# Nanobody substitutions against an EfeO-type cupredoxin-like domain

The target was a bacterial EfeO-type cupredoxin-like domain-containing protein.

Target sequence: MRGRSAAAGLLVASVLAAGCGAEEFPNDPRPPAPLELSAKVDDRKVTVVPDEVGAGLATFTISNQSRVEVELAFDGPSDIRTDVIPAGGVGAIQFELEPGTYEIEAGVPTIADGAMTVGPERPSASNELLLP

Starting nanobody, numbered sequentially rather than by an antibody scheme: QVQLVESGGGLVQAGDSLRLSCAASGLSLSTLIVGWFRQAPGREREFVASIEKYGRLHYGTDSVKGRFAISRDNAKNTMYLQMNSLKPEDTAVYYCAARMRLGKGKGSTYWGQGTQVTVSS

Predicted structure:
């Protein structure tokens, strides 16, 4: 990662990027945050957005727009389940996504699974060159 | 050739019990999500209960929880719905369904022909 648009160049971040530089970035200086994803369940399918992401801690916000309560199961490199999410309700779950493919299952025969692909934690072309 | 055949329906009195059966051929129920739906006249088809590959159970509405129980006999490739304390509002055609999953969200749902359950008051 060039880091931060030459932020590694220290040129921007360190000194006088205070002006326009700060305005060019999403300026949310918080600790490493979980990847945030959404899932939707309706009477026909489970949908996850985004469905291609890197590995790491993730938070899913889940909208159950189906007519039935569900417990979503994330079945893949790990096996994780939500609590019961009432029909019309919203749920959430946070867990570590591991590389591989997950199927996201509602447990109802008429509701098609969602799917997502999880890649390596650092897909950037500059990953290994960031070391001193 | 996949077939699901329901049996065990009929006419009963309120408070009675019935056990519905769903016999499968052409696939093994032990590896699928299998379940029961019902449809009363003039109403949309309603999810009743399902059982997952590893045996976890799901129930569609509070009105059936505690009265209905789904189970599966893998040796007979048959799924059951035990219905206790039947009420007139349980009157419906009951369908069994099984979902074959092909990965990446793909799959097909197979349906039986239905069996009538009528509960008189």
């Amino acid at each position: 990662m060039r880091g931060r648009s030459a932020a590694a160049g220290l040129l921007v971040a360190s000194v006088l990027a205070a002006g326009c530089g700060a305005e060019e970035f999403p300026n949310d200086p918080r600790p490493p945050a979980p990847l945030e994803l959404s899932a939707k369940v309706d009477d026909r399918k489970v949908t996850v957005v985004p469905d291609e992401v890197g590995a790491g801690l993730a938070t899913f916000t889940i909208s159950n727009q189906s007519r039935v309560e569900v417990e979503l199961a994330f079945d893949g490199p790990s096996d994780i389940r939500t609590d019961v999410i009432p029909a019309g309700g919203v749920g959430a779950i946070q867990f570590e996504l591991e590389p591989g493919t997950y199927e996201i299952e509602a447990g109802v025969p008429t509701i098609a699974d969602g799917a997502m692909t999880v890649g390596p934690e650092r897909p950037s072309a500059s990953n290994e060159l960031l070391l001193p | 050739q996949v077939q699901l055949v329901e049996s065990g329906g009929g006419l009963v009195q309120a408070g009675d019990s019935l056990r519905l059966s769903c016999a499968a051929s052409g696939l093994s129920l032990s590896t699928l999500i299998v379940g029961w739906f019902r449809q009363a006249p003039g109403r949309e088809r309603e999810f009743v209960a399902s059982i997952e590959k590893y045996g976890r159970l799901h129930y569609g509405t509070d009105s059936v929880k505690g009265r209905f129980a789904i189970s599966r006999d893998n040796a007979k490739n048959t799924m059951y719905l035990q219905m206790n304390s039947l009420k007139p509002e349980d009157t419906a055609v009951y369908y069994c369904a099984a979902r074959m999953r092909l990965g990446k969200g793909k799959g097909s749902t197979y349906w039986g022909q239905g069996t009538q359950v009528t509960v008189s008051s």

All structures and binding effects described here are computed estimates that only experiments could confirm.

## CDR2 and the surrounding loops

Trial 1 made the binder substitution R56->Q, and predicted affinity was essentially unchanged. R56 had formed a salt bridge with target E71 while lying against the like-charged target R81. Glutamine hydrogen-bonded to E71 and still touched R81, so the lost attraction and relieved repulsion may have cancelled. The starting design remained the parent.

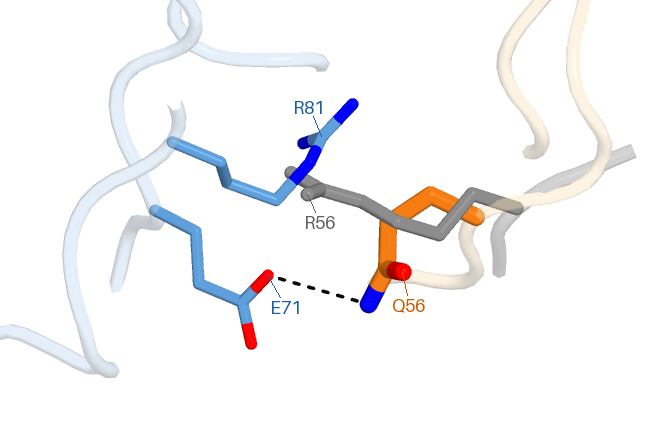
R56->Q beside target E71 and R81, with the old side chain in gray, the new one in orange and target residues in blue. Dashes in these pictures mark polar contacts in a single prediction; the text follows the consensus of the predictions, so the two can differ.

Trial 2 combined I33->W, R56->K and G105->I, which were predicted to diminish binding greatly. In the parent, I33 rested on the target's G107-V108-P109 loop, and binder G105 made a backbone hydrogen bond to target E103. The variant could not be placed reliably. Crowding was plausible, but no single substitution could be blamed.

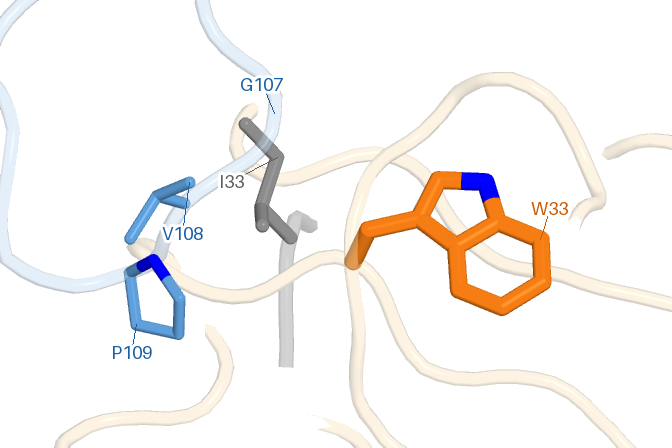
I33->W with target G107, V108 and P109.

With I33->S, S50->A and R99->Y in trial 3, predicted affinity was far lower. Binder I33, S50 and R99 had all touched target P109, and S50 also hydrogen-bonded to the backbone of target G107. No dependable binding geometry emerged, perhaps because several supports for that loop changed together.

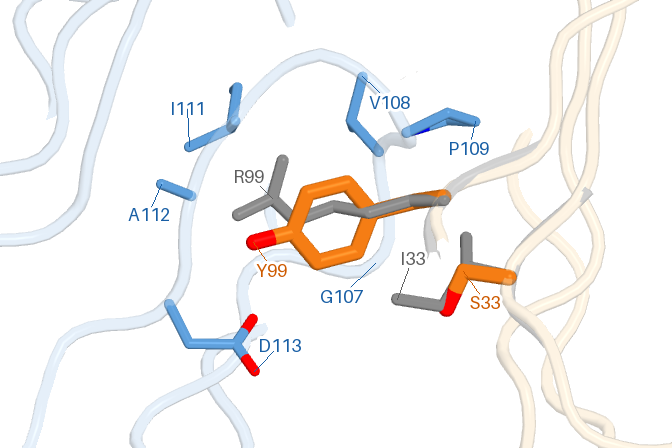
R99->Y and I33->S, overlaid on the parent's pose, near target G107, P109 and A112.

Trial 4 introduced I33->P, H58->L and R101->K, leaving predicted binding about level. P33 kept target G107 and P109 but lost V108, L58 added contact with target V70, and K101 preserved the salt bridges to target E105 and D113. Small gains and losses apparently balanced, and the parent was retained.

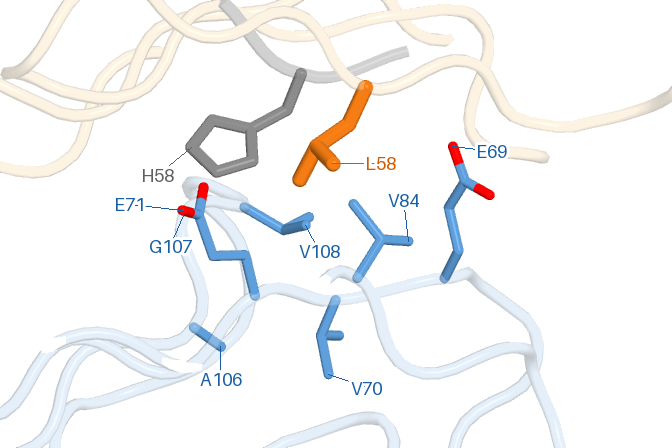
H58->L among target E69, V70, E71 and G107.

The pairing of G35->F and R56->E in trial 5 was predicted to diminish binding sharply. Binder G35 had only grazed target P109, and there may have been no room for a ring. Glutamate at 56 would also have faced the acidic target E71. Without a trustworthy model of the complex, neither explanation could be checked.

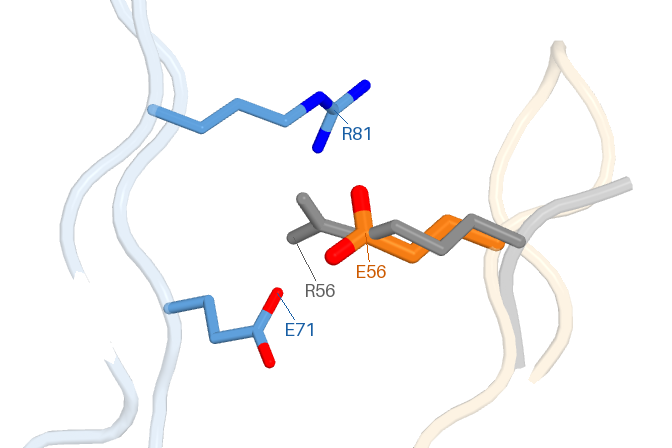
R56->E, superimposed on the parent's pose, beside target E71 and R81.

Trial 6 tested G103->A alone in CDR3, and predicted affinity was lower. The glycine had brushed target E103, whereas alanine made no lasting contact. So slight a contact hardly explained the result; the loop may have needed a backbone shape that glycine adopts more easily.

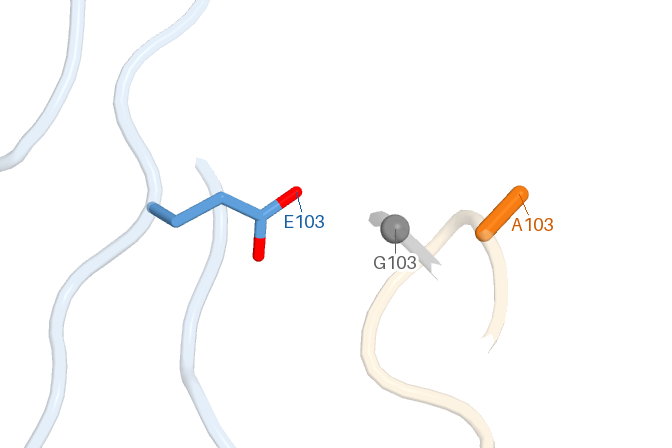
Binder G103->A near target E103.

In trial 7, V34->F with R56->N was predicted to diminish binding. N56 hydrogen-bonded to target R81 but no longer engaged target E71, while binder position 34 stayed at the fringe of target P109. Either losing E71 or adding bulk within the nanobody could have been responsible.

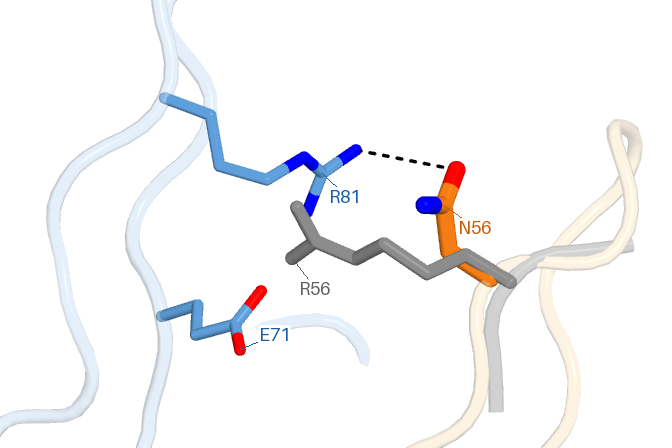
R56->N with target E71 and R81.

Trial 8 reversed a CDR2 charge with E52->R, which was predicted to boost binding. E52 had paired with target R81 but sat near the like-charged target E105. Arginine formed salt bridges with target E71 and E105 and hydrogen-bonded to their backbones. Although binder R101 lost its bridge to E105, a positive side chain seemed to suit this acidic patch better. The variant became the parent.

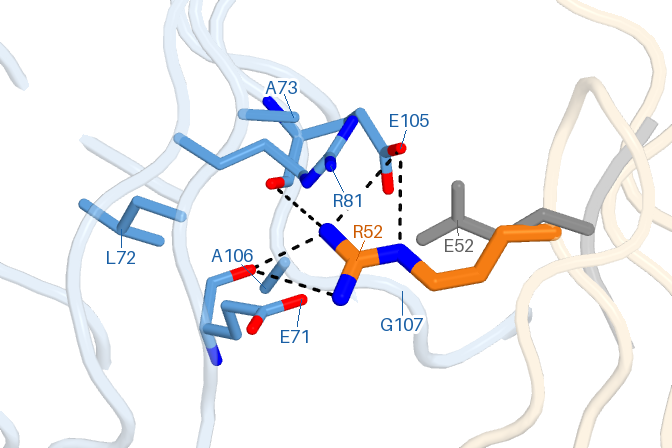
E52->R among target E71, R81, E105 and G107.

## CDR3, CDR2 and the target's acidic residues

Trial 9 changed CDR3 through A97->L, R99->Q and R101->N, and predicted affinity fell far below the parent's. A97 and R99 had lain against target P109, and R101 had formed salt bridges with target D75 and D113. The variant's placement was uncertain, but lost positive charge and crowding near P109 were both possible causes.

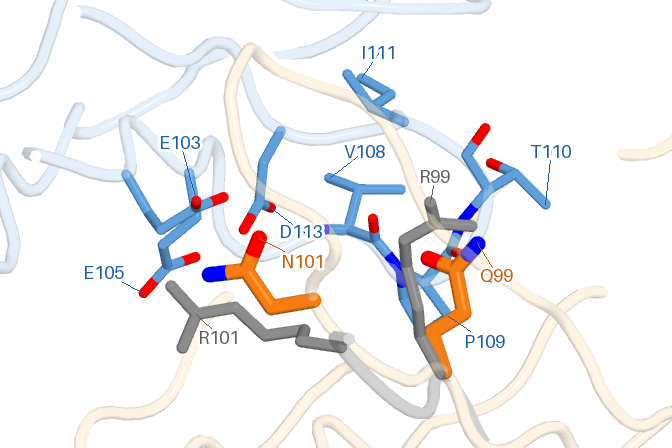
R99->Q and R101->N, laid onto the parent's pose, near target E105, P109 and D113.

Predicted affinity was also much lower in trial 10, after R52->L, R56->I and R99->S. These removed the side chains that had bridged CDR2 to target E71 and E105, and shortened one that had covered target P109 and A112. No reliable complex was obtained, so a poorer charge match remained an inference.

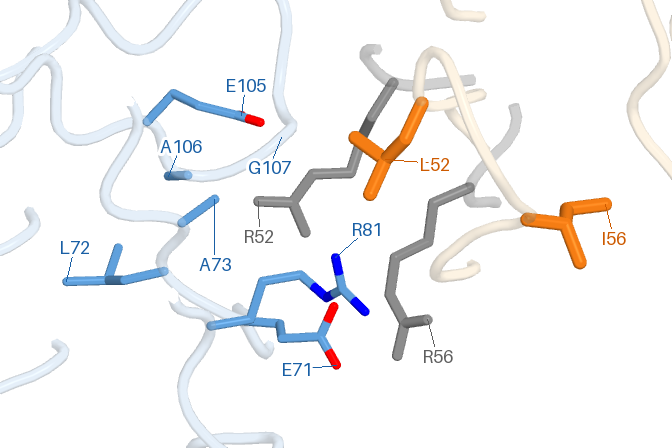
R52->L and R56->I, overlaid on the parent's pose, with target E71, R81 and E105.

Trial 11 paired G103->R with K104->F and was predicted to diminish binding substantially. F104 kept the backbone hydrogen bond to target E103 and leaned on target T101, while R103 only skimmed both. Elsewhere, binder K65 lost its salt bridge to target E69. The local contacts did not explain so large a drop, though replacing G103 had also been unfavorable in trial 6.

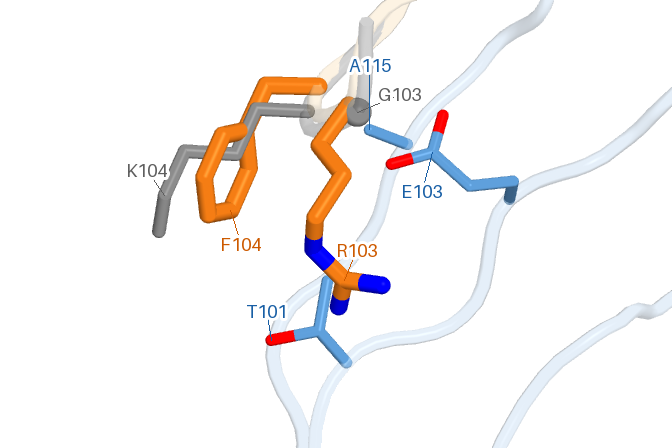
K104->F and G103->R near target T101, E103 and A115.

Trial 12 brought together I33->M, R52->W and H58->F, giving far lower predicted affinity. The new side chains made broad contact, with W52 spreading across target E71, A73 and E105 through G107. However, the salt bridges and backbone hydrogen bonds of R52 were gone, as was the bond from H58 to the backbone of target E69. Covering acidic residues with largely nonpolar groups was probably a poor exchange.

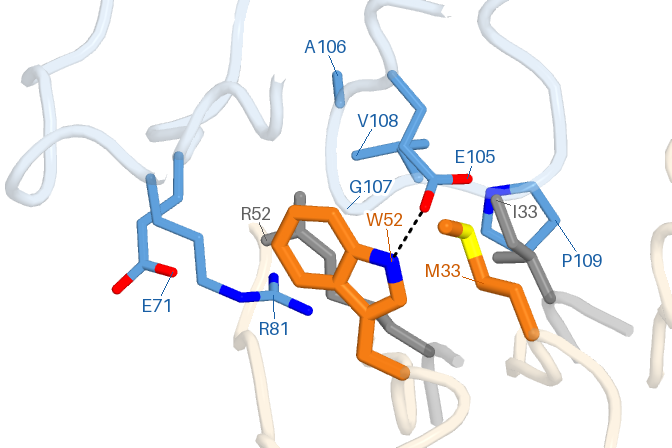
R52->W and I33->M with target E71, E105, G107 and P109.

## CDR1 and the loop around target P109

The single substitution V34->L in trial 13 was predicted to diminish binding. Both side chains made only glancing contact with target P109, and binder R101 even gained interactions with target E103 and E105. The contacts offered no explanation; the larger residue may have fitted less well within the nanobody.

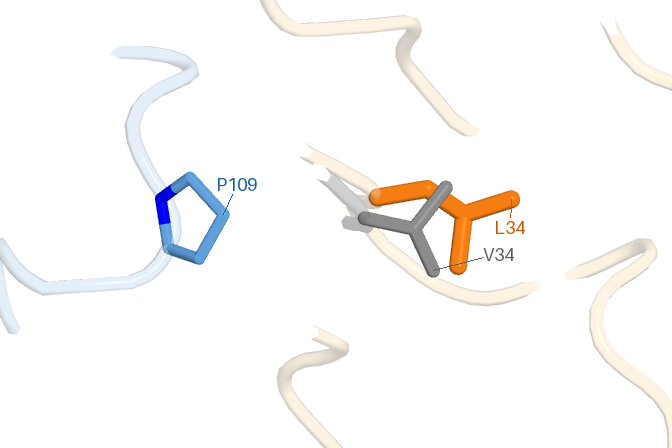
V34->L near target P109.

Trial 14 combined V34->S and Y54->N, and predicted affinity was higher. S34 remained marginal to target P109, and neither residue at binder position 54 held a steady contact. Elsewhere, binder S50 regained P109, while R101 touched target E103 and bridged to target E105. Binder R52 lost its salt bridge to target E71. The benefit seemed indirect, although similar R101 gains had not sufficed in trial 13. Both substitutions were carried forward, their separate contributions unknown.

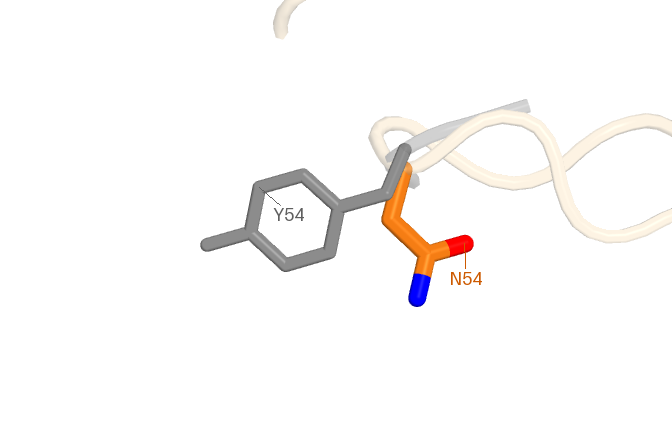
Y54->N, with no target residue close enough to be drawn.

In trial 15, I33->L, L57->T and K104->L together were predicted to boost binding. L33 met the same target residues as isoleucine, E105 and G107 through P109. T57 made no stable target contact, and L104 kept the backbone bond to target E103. Binder T109 gained packing against P109, while H58 shifted from target E69 to E71. These modest rearrangements singled out no cause, and all three substitutions entered the parent.

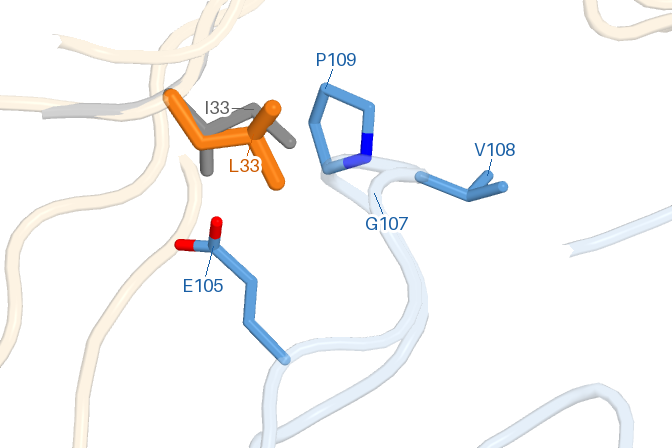
I33->L against target E105, G107, V108 and P109.

Trial 16 made S34->W, and predicted affinity dropped. Tryptophan still scarcely reached target P109, while binder H58 moved from target E71 to E69 and V70. As with phenylalanine and leucine here, bulk may have disturbed the nanobody's own packing without offering the target a useful surface.

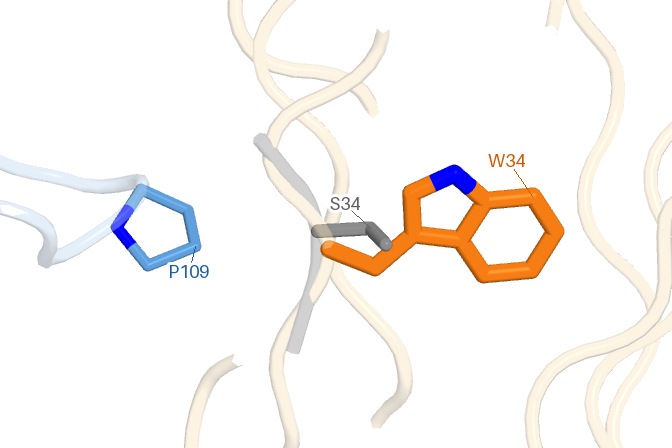
S34->W near target P109.

Trial 17 introduced L33->P, S34->T and R101->K, a set predicted to diminish binding severely. P33 retained only a faint touch on target P109, and T34 stayed peripheral. K101 bridged to target E103, E105 and D113 but lost D75. Backbone hydrogen bonds between binder R52 and target E105, and between binder G105 and target E103, also vanished. Lost packing probably contributed, but P33 and K101 had been tolerated in trial 4, suggesting that their surroundings mattered.

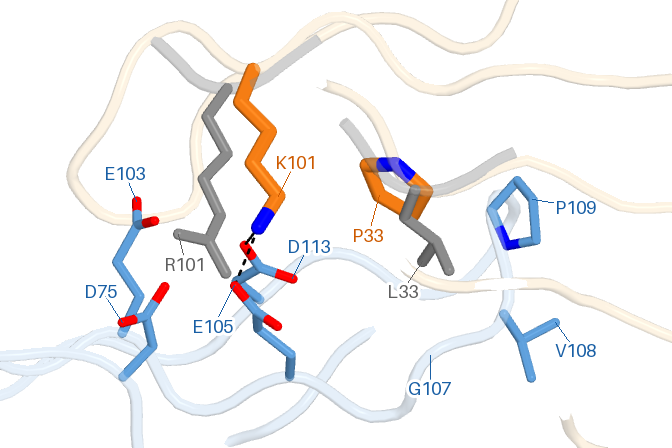
R101->K and L33->P with target D75, E103, E105, P109 and D113.

## The interface as a whole

The best design came from trial 15 and carried I33->L, V34->S, E52->R, Y54->N, L57->T and K104->L. Its predicted affinity was far higher than the starting nanobody's, and its interface was modelled with confidence.

Final sequence: QVQLVESGGGLVQAGDSLRLSCAASGLSLSTLLSGWFRQAPGREREFVASIRKNGRTHYGTDSVKGRFAISRDNAKNTMYLQMNSLKPEDTAVYYCAARMRLGLGKGSTYWGQGTQVTVSS

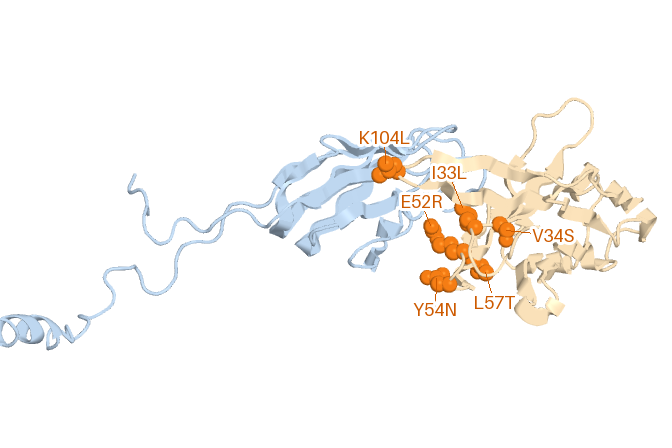
The final complex, with the target in pale blue, the binder in pale orange and side chains that differ from the start as orange spheres.

The predictions favored a binder that cradled the target's G107-T110 loop and brought positive charge to the acidic residues around it. The cradle comprised an aliphatic residue at binder position 33, the framework aromatics F37, F47 and W111, and the long side chain of R99, with S50 and T109 hydrogen-bonding to the loop's backbone. Arginine was favored at binder position 52, facing target E105, and was retained at 101, facing target D75, E105 and D113. Position 56 accepted arginine or glutamine, both of which reached target E71. Binder E44 and K65 paired with target R67 and E69, though, like the framework aromatics, they were never varied.

The predictions also favored a small residue at binder position 34 and glycine at 103, next to the backbone hydrogen bonds from 104 and 105 to target E103. They argued against bulk at 34 and, on the evidence of combined substitutions only, against nonpolar replacements for R52 or removing several interface arginines at once.